Designing a minibinder against a Bacillota SCP2 domain-containing protein

The target is an SCP2 domain-containing protein from Bacillota: MTKESIPSAENFFQEYWKDAKTKEDGLAEELCGTLQFDFRPSEDGVFVIRVENGKLLPLERTAVPNPTMSIRVGFPDFYKVKIGEEKFWKLLLFRKVKISGDKSFTKNFAAAGIN

The starting binder is: PSPEEERRLLEALARLFQRLEGASAATLQRVADIWTRLHRENAGSELMEMAYDYVRQFVAFKNVELALFPPQ

Folding the sequences together gives this model.
Amino acid sequence: MTKESIPSAENFFQEYWKDAKTKEDGLAEELCGTLQFDFRPSEDGVFVIRVENGKLLPLERTAVPNPTMSIRVGFPDFYKVKIGEEKFWKLLLFRKVKISGDKSFTKNFAAAGIN
Amino acid sequence: PSPEEERRLLEALARLFQRLEGASAATLQRVADIWTRLHRENAGSELMEMAYDYVRQFVAFKNVELALFPPQ
Repeated sequence: MTKESIPSAENFFQEYWKDAKTKEDGLAEELCGTLQFDFRPSEDGVFVIRVENGKLLPLERTAVPNPTMSIRVGFPDFYKVKIGEEKFWKLLLFRKVKISGDKSFTKNFAAAGIN
Repeated sequence: PSPEEERRLLEALARLFQRLEGASAATLQRVADIWTRLHRENAGSELMEMAYDYVRQFVAFKNVELALFPPQ
């Protein structure tokens, strides 16, 4: 970790989306849904990954009214979990993160190797 | 629940979640099933509703970890 500074949320999700696009063939052909990352009220804002018929659409910055699954958290905390400097369960117990919607939706991404 | 009851619950959940850090998907499912039963058996308990919500979210976060933070 010592080599990396915290990236901007924009750079993190652009890189995530680009990698995910290369692996979209692993998504079920009928899969549809929206995975929302909600970092508001911070200026990091919202990122939505939309899937239609097993294909990833361009990354969106506008919150959707009824996402399939939404994760609400601060981006710095989210990134700290990624690099092992924080635990999701601690954030959960301090009410700093919340998941809503279909809490199993990300299994579709994991099954395709999208990380 | 009283502040003291909530504090004791959060301490207990912290110990549980720490033990589950490396748990398999099967183990996490068994935990979810146990807590679903406990929730049903304790209908009307405000403390149980809170605990159940935390446990459900914990299990869901393990799925997010696989999608966004894969093992090395």

All structures and binding effects described here are computed predictions, not measurements.

A14L/F58L/F61G/F69Y, compared with the starting template, is predicted to reduce affinity sharply. In the template, F58 rests on target W89, F61 on target F88, V97 and I99, and F69 on target F78, V81, K82 and F88. The mutant has no reliable pose. Losing the ring at 61 plausibly hurts, but no single mutation can be blamed.

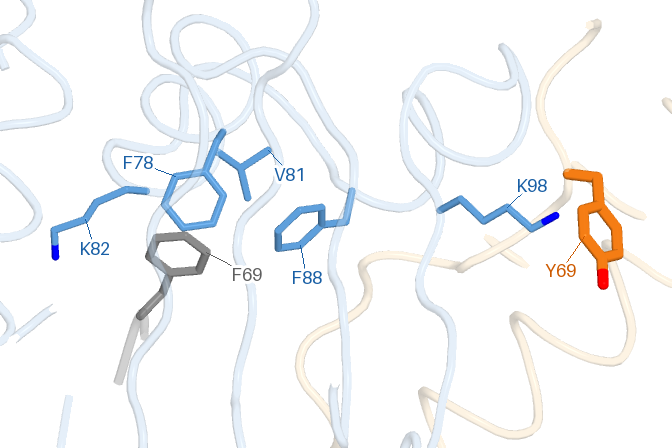
F69Y near target F78, V81, K82 and F88, with the old side chain gray, the new one orange and target residues blue. These views use one predicted model apiece and draw its polar contacts as dashes; the text follows the consensus of the predictions, so the two can differ.

Predicted binding with V64L improves greatly. In binder helix 3, the valine touches target I71, whereas leucine reaches target F37 and T106, suggesting that the longer side chain fills this largely hydrophobic site better. Binder D53 also gains a salt bridge to target K98, and binder Q29 a hydrogen bond to target K107. This design becomes the template.

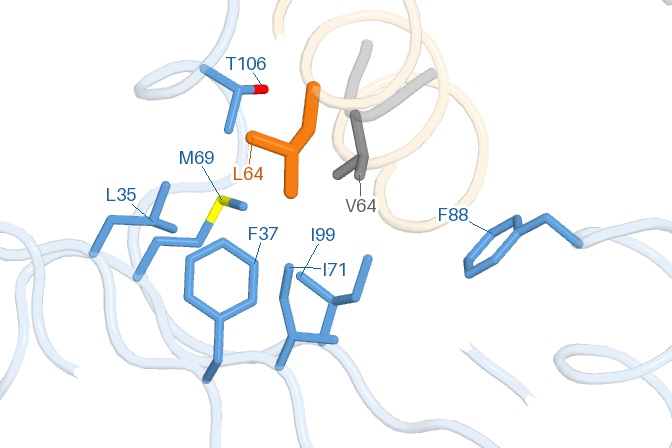
V64L among target F37, I71 and T106.

The computed outcome of D53N is a large loss of binding. The amide resembles aspartate in shape but lacks the charge that pairs with target K98. That salt bridge probably matters, although no dependable model of the mutant complex emerges. D53 stays.

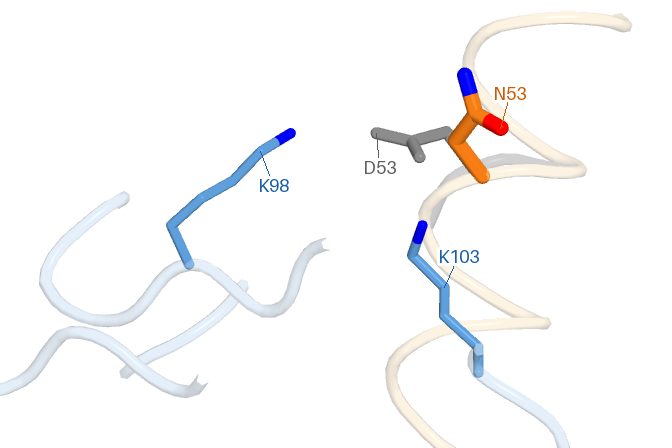
D53N beside target K98 and K103.

The prediction for L13I is much weaker binding. Leucine in binder helix 1 lies against target L93. Isoleucine is similarly hydrophobic but branches closer to the backbone, which may suit the helix or its packing less well. The mutant cannot be placed with confidence, and L13 is kept.

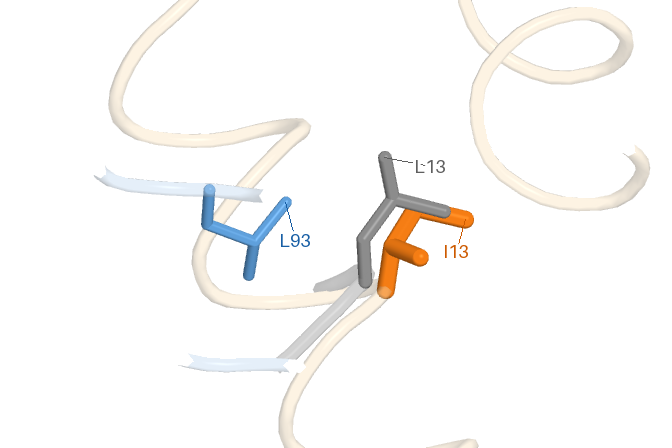
L13I beside target L93.

With L10F/Q29Y/N63E applied, modelled binding is greatly reduced. Binder F10 meets target L93 and R95, and binder E63 forms a salt bridge with target K107. However, binder Y29 only leans on that lysine where glutamine made a hydrogen bond, and binder A67 leaves target F109. Attractive new contacts need not add up to a gain, and the template stands.

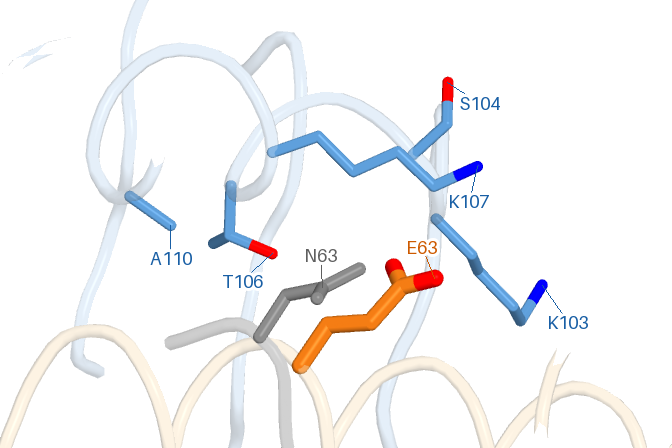
N63E near target T106 and K107.

F17I in the binder is expected to lower affinity substantially. The phenylalanine in helix 1 sits against target W89 and L93, a surface that a smaller, branched side chain probably covers poorly. No trustworthy pose is available to check this, and F17 remains.

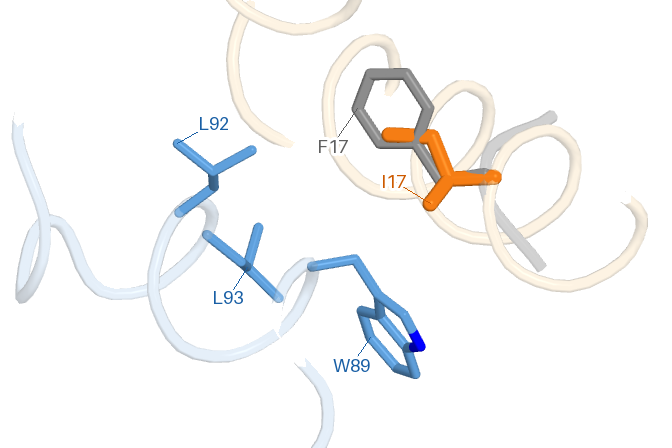
F17I near target W89, L92 and L93.

E21D/F61Y/L64V/L66I, compared with the template, is predicted to enhance affinity. The binder shifts, and its Y61 hydrogen bonds to the backbone of target I99 while contacting target F88, L92, V97 and K103. Binder V64 now meets target M69, I99 and K103, D21 keeps the loop's hydrogen bond to target W89, and binder I66 has no steady partner. Reversing the earlier V64L is thus tolerated in this company, and all four mutations enter the template.

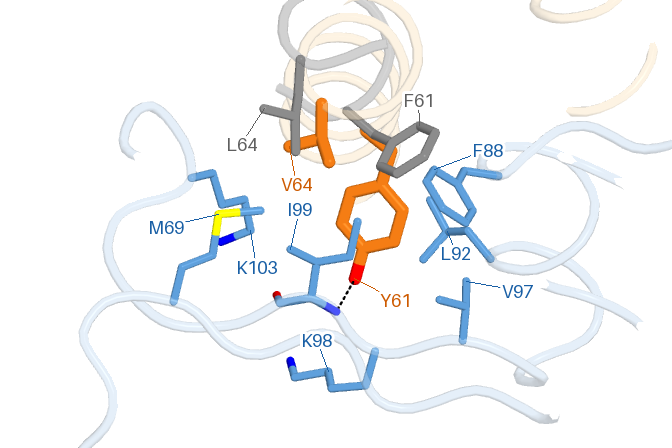
F61Y and L64V among target M69, F88, L92, I99 and K103.

Modelled binding with A67F worsens markedly. Alanine touches target T106, while the ring also reaches target L35, F109, A110, I114 and N115. Yet binder D21 loses its hydrogen bond to target W89, and binder Y54 and Y61 part from target L92 and V97, respectively. In this template, the extra bulk may unseat other anchors, and the design is set aside.

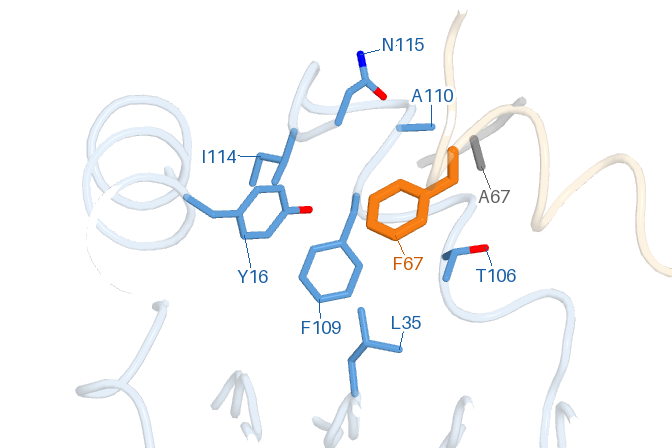
A67F among target L35, T106, F109 and I114.

The predicted outcome of E6A/D21S/Y54I/E65Y is a severe loss of binding. The mutations remove the acids at binder positions 6 and 65, which pair with target R95 and K87, and the ring at 54, which covers target L92 and L93. Any of these could contribute, but the mutant's placement is uncertain. None is kept.

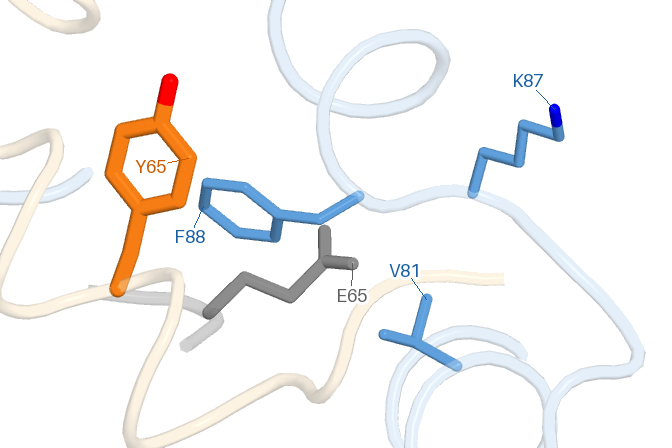
E65Y near target V81, K87 and F88.

The expectation for E6N/Q57E/A60L/Y61F is much weaker binding. The salt bridge to target R95 passes from binder position 6 to E57, while binder L60 finds no lasting contact. Binder F61 cannot hydrogen bond to the backbone of target I99. The relocated charge pair apparently fails to compensate, and the template is unchanged.

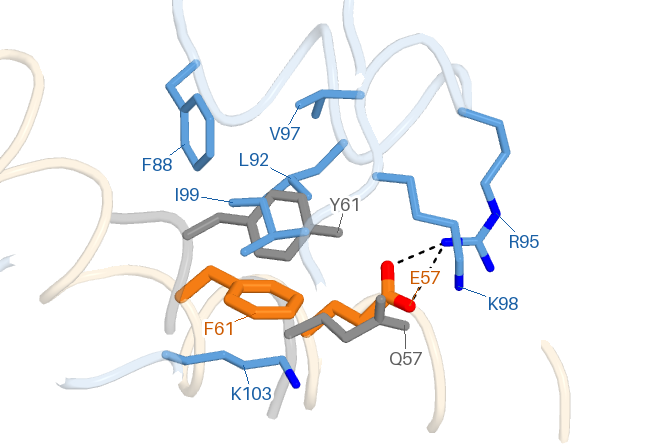
Y61F and Q57E near target L92, R95 and I99.

With D21E applied, predicted binding is roughly maintained. The longer loop side chain keeps its hydrogen bond to target W89, settles against that ring and adds a salt bridge to target K87. These additions bring no clear benefit, so the template retains D21.

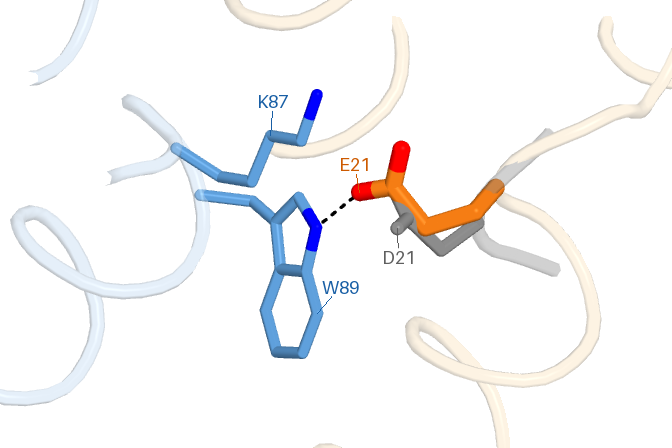
D21E beside target K87 and W89.

F58D in the binder is expected to lower affinity steeply. This helix 3 ring rests on target W89, and putting a charge against that nonpolar surface is likely to cost both packing and hydration. The mutant yields no credible complex and is dropped.

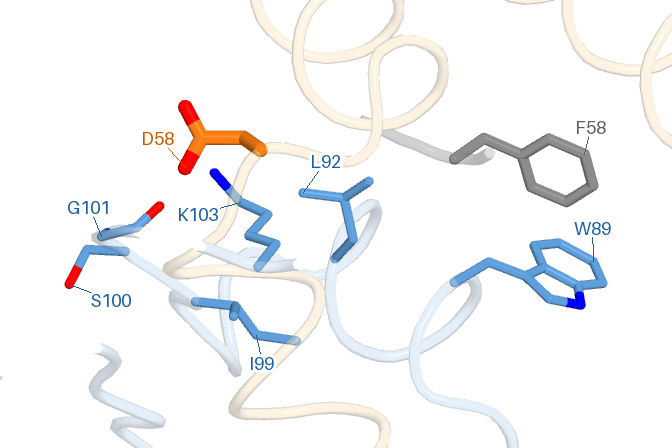
F58D near target W89 and L92.

Y61F, compared with the template, is predicted to reduce affinity greatly. The ring still touches target F88 and I99, but loses the backbone hydrogen bond and its contacts with target L92, V97 and K103. Binder D21 also loses its hydrogen bond to target W89. Because only the hydroxyl is removed, that group appears to steady this pose. Y61 stays.

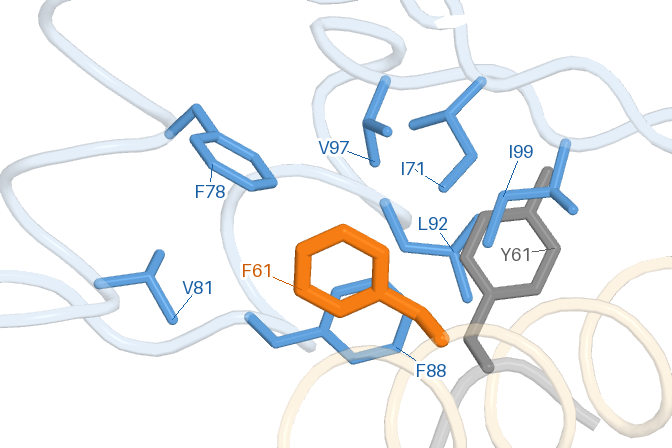
Y61F among target F88, L92, V97 and I99.

Computed binding with D21E/V64L/A67F improves. The pose shifts again: binder L64 meets target L35, F37 and T106, while binder F67 nestles among target A20, K23, L27, F109, A112 and G113. Binder E21 lies on target W89, and binder D53 regains target K98, although Y61 gives up its hydrogen bond to the target backbone. Alone, A67F is unfavorable and D21E neutral, so leucine may enable a pose that accommodates the ring. All three mutations join the template.

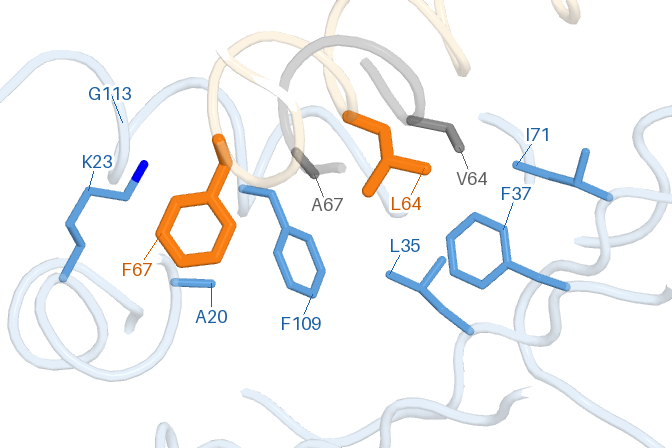
A67F and V64L among target A20, K23, L35, F37 and F109.

The modelled outcome of Q57R/I66M/F67A/L68F is a large loss of binding. It strips away the broadly engaged ring of binder F67, enlarges binder L68 beside target F37 and I49, and replaces binder Q57, which now hydrogen bonds to the backbone of target I99. No pose is reliable and the causes cannot be separated. The template stands.

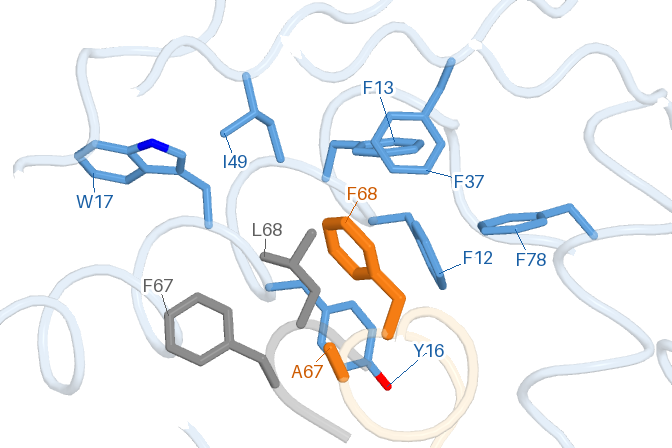
F67A and L68F with target Y16, F37, I49 and F78.

The prediction for L10E/E21Y/R56V/Q72E is far weaker binding. In the template, L10 grazes target L93, E21 contacts target W89, R56 lies along target K103, and Q72 hydrogen bonds to target Y16. With changes so scattered and no convincing pose, the cause is unclear. The design is discarded.

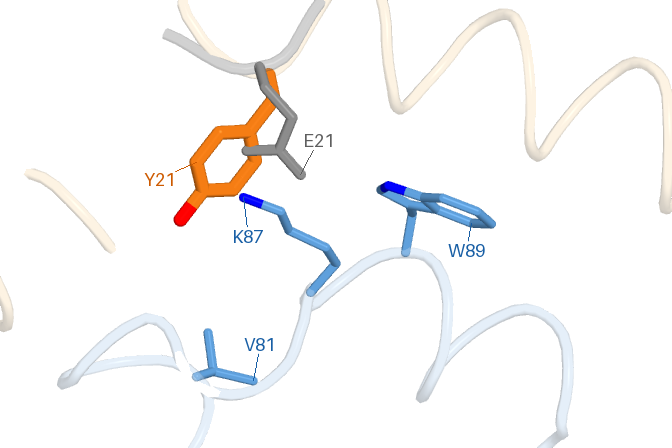
E21Y near target V81, K87 and W89.

With Q57Y applied, computed binding is strongly reduced. Glutamine fits among target L92, I99 and K103 and hydrogen bonds to the backbone there. A rigid, bulky tyrosine probably cannot reproduce that geometry, though its position remains unresolved. Q57 is retained.

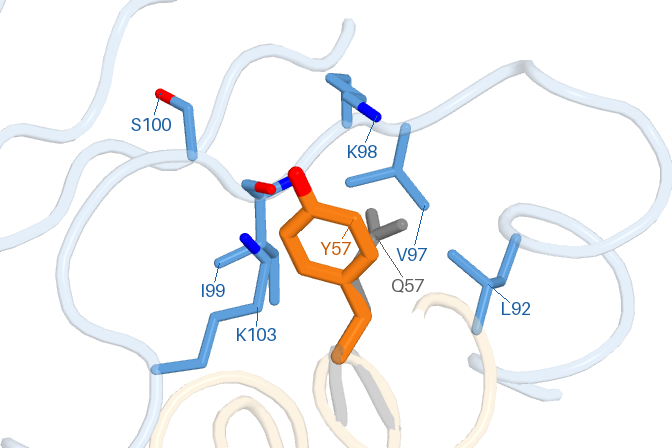
Q57Y among target L92, I99 and K103.

A60H/Y61M/L64F/L68Y in the binder is expected to lower affinity considerably. Helix 3 gains larger side chains at 60, facing target K103, and at 64 and 68, both facing target F37. It also loses the ring that meets target F78 and F88. Crowding is plausible, but no firm pose confirms it, and the mutations are rejected.

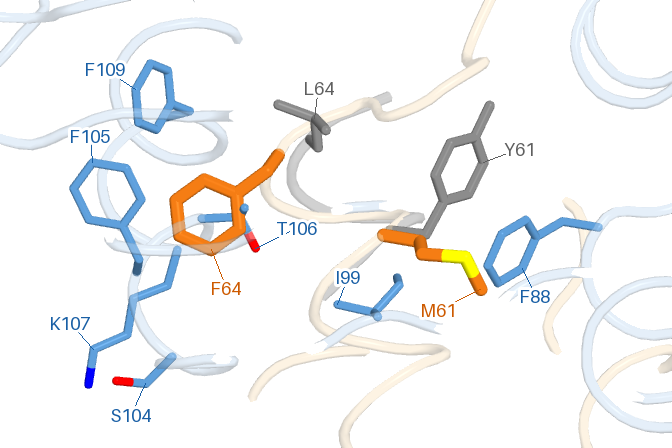
L64F and Y61M near target F88, I99, T106 and F109.

F17L/Q57R/A60H, compared with the template, is predicted to reduce affinity sharply. The binder loses an aromatic partner for target W89 and gains bulk and positive charge near target K103. Either could be costly, but the complex cannot be modelled confidently. The template is kept.

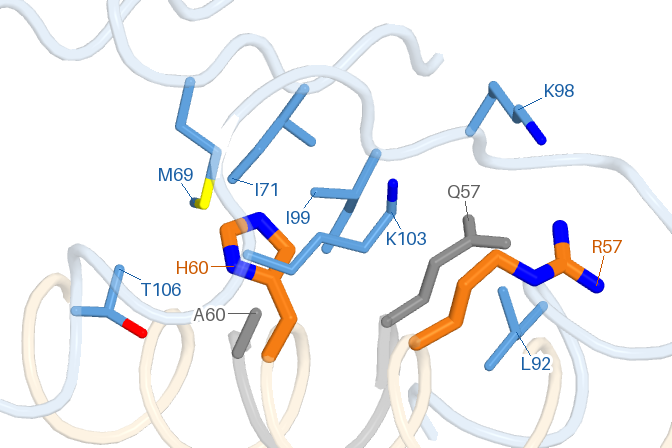
Q57R and A60H near target L92, I99, K103 and T106.

The best design overall carries F61Y/V64L/L66I/A67F and is predicted to bind far better than the start, with a confidently modelled interface: PSPEEERRLLEALARLFQRLEGASAATLQRVADIWTRLHRENAGSELMEMAYDYVRQFVAYKNLEIFLFPPQ

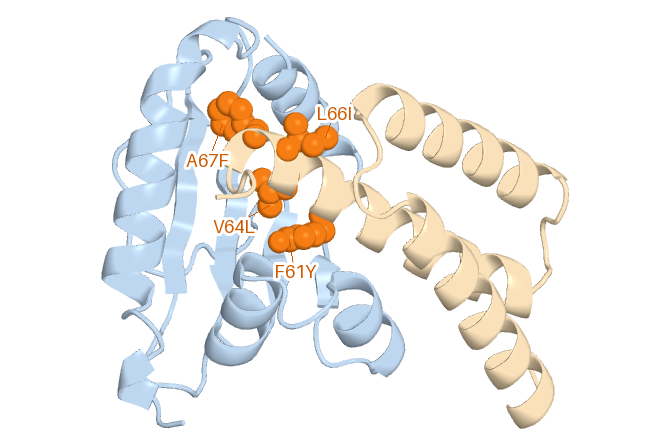
The whole final complex, with the target pale blue, the binder pale orange and side chains that differ from the start as orange spheres.

The predictions favor a binder whose helix 3 presents a closely fitted hydrophobic face: Y61 against target F78 and F88, L64 and L68 around target F37, and F67 near target F109. The ring at 67 is favored only in the combination that includes binder L64 and E21. Just beyond the helix, binder F69 sits in a cluster of target aromatics, while binder L13, F17, Y54 and F58 cover the patch formed by target W89, L92 and L93.

Around this core, the predictions favor aspartate at binder position 53 for target K98 and glutamine at 57 for the backbone of target I99, and the best design keeps binder E6 paired with target R95. They disfavor isoleucine at binder positions 13 and 17, neutralizing 53, tyrosine at 57, aspartate at 58, and enlarging several side chains on the helix 3 face at once in the combinations tried with A60H. Because the pose can shift, each preference is best judged alongside its neighbors.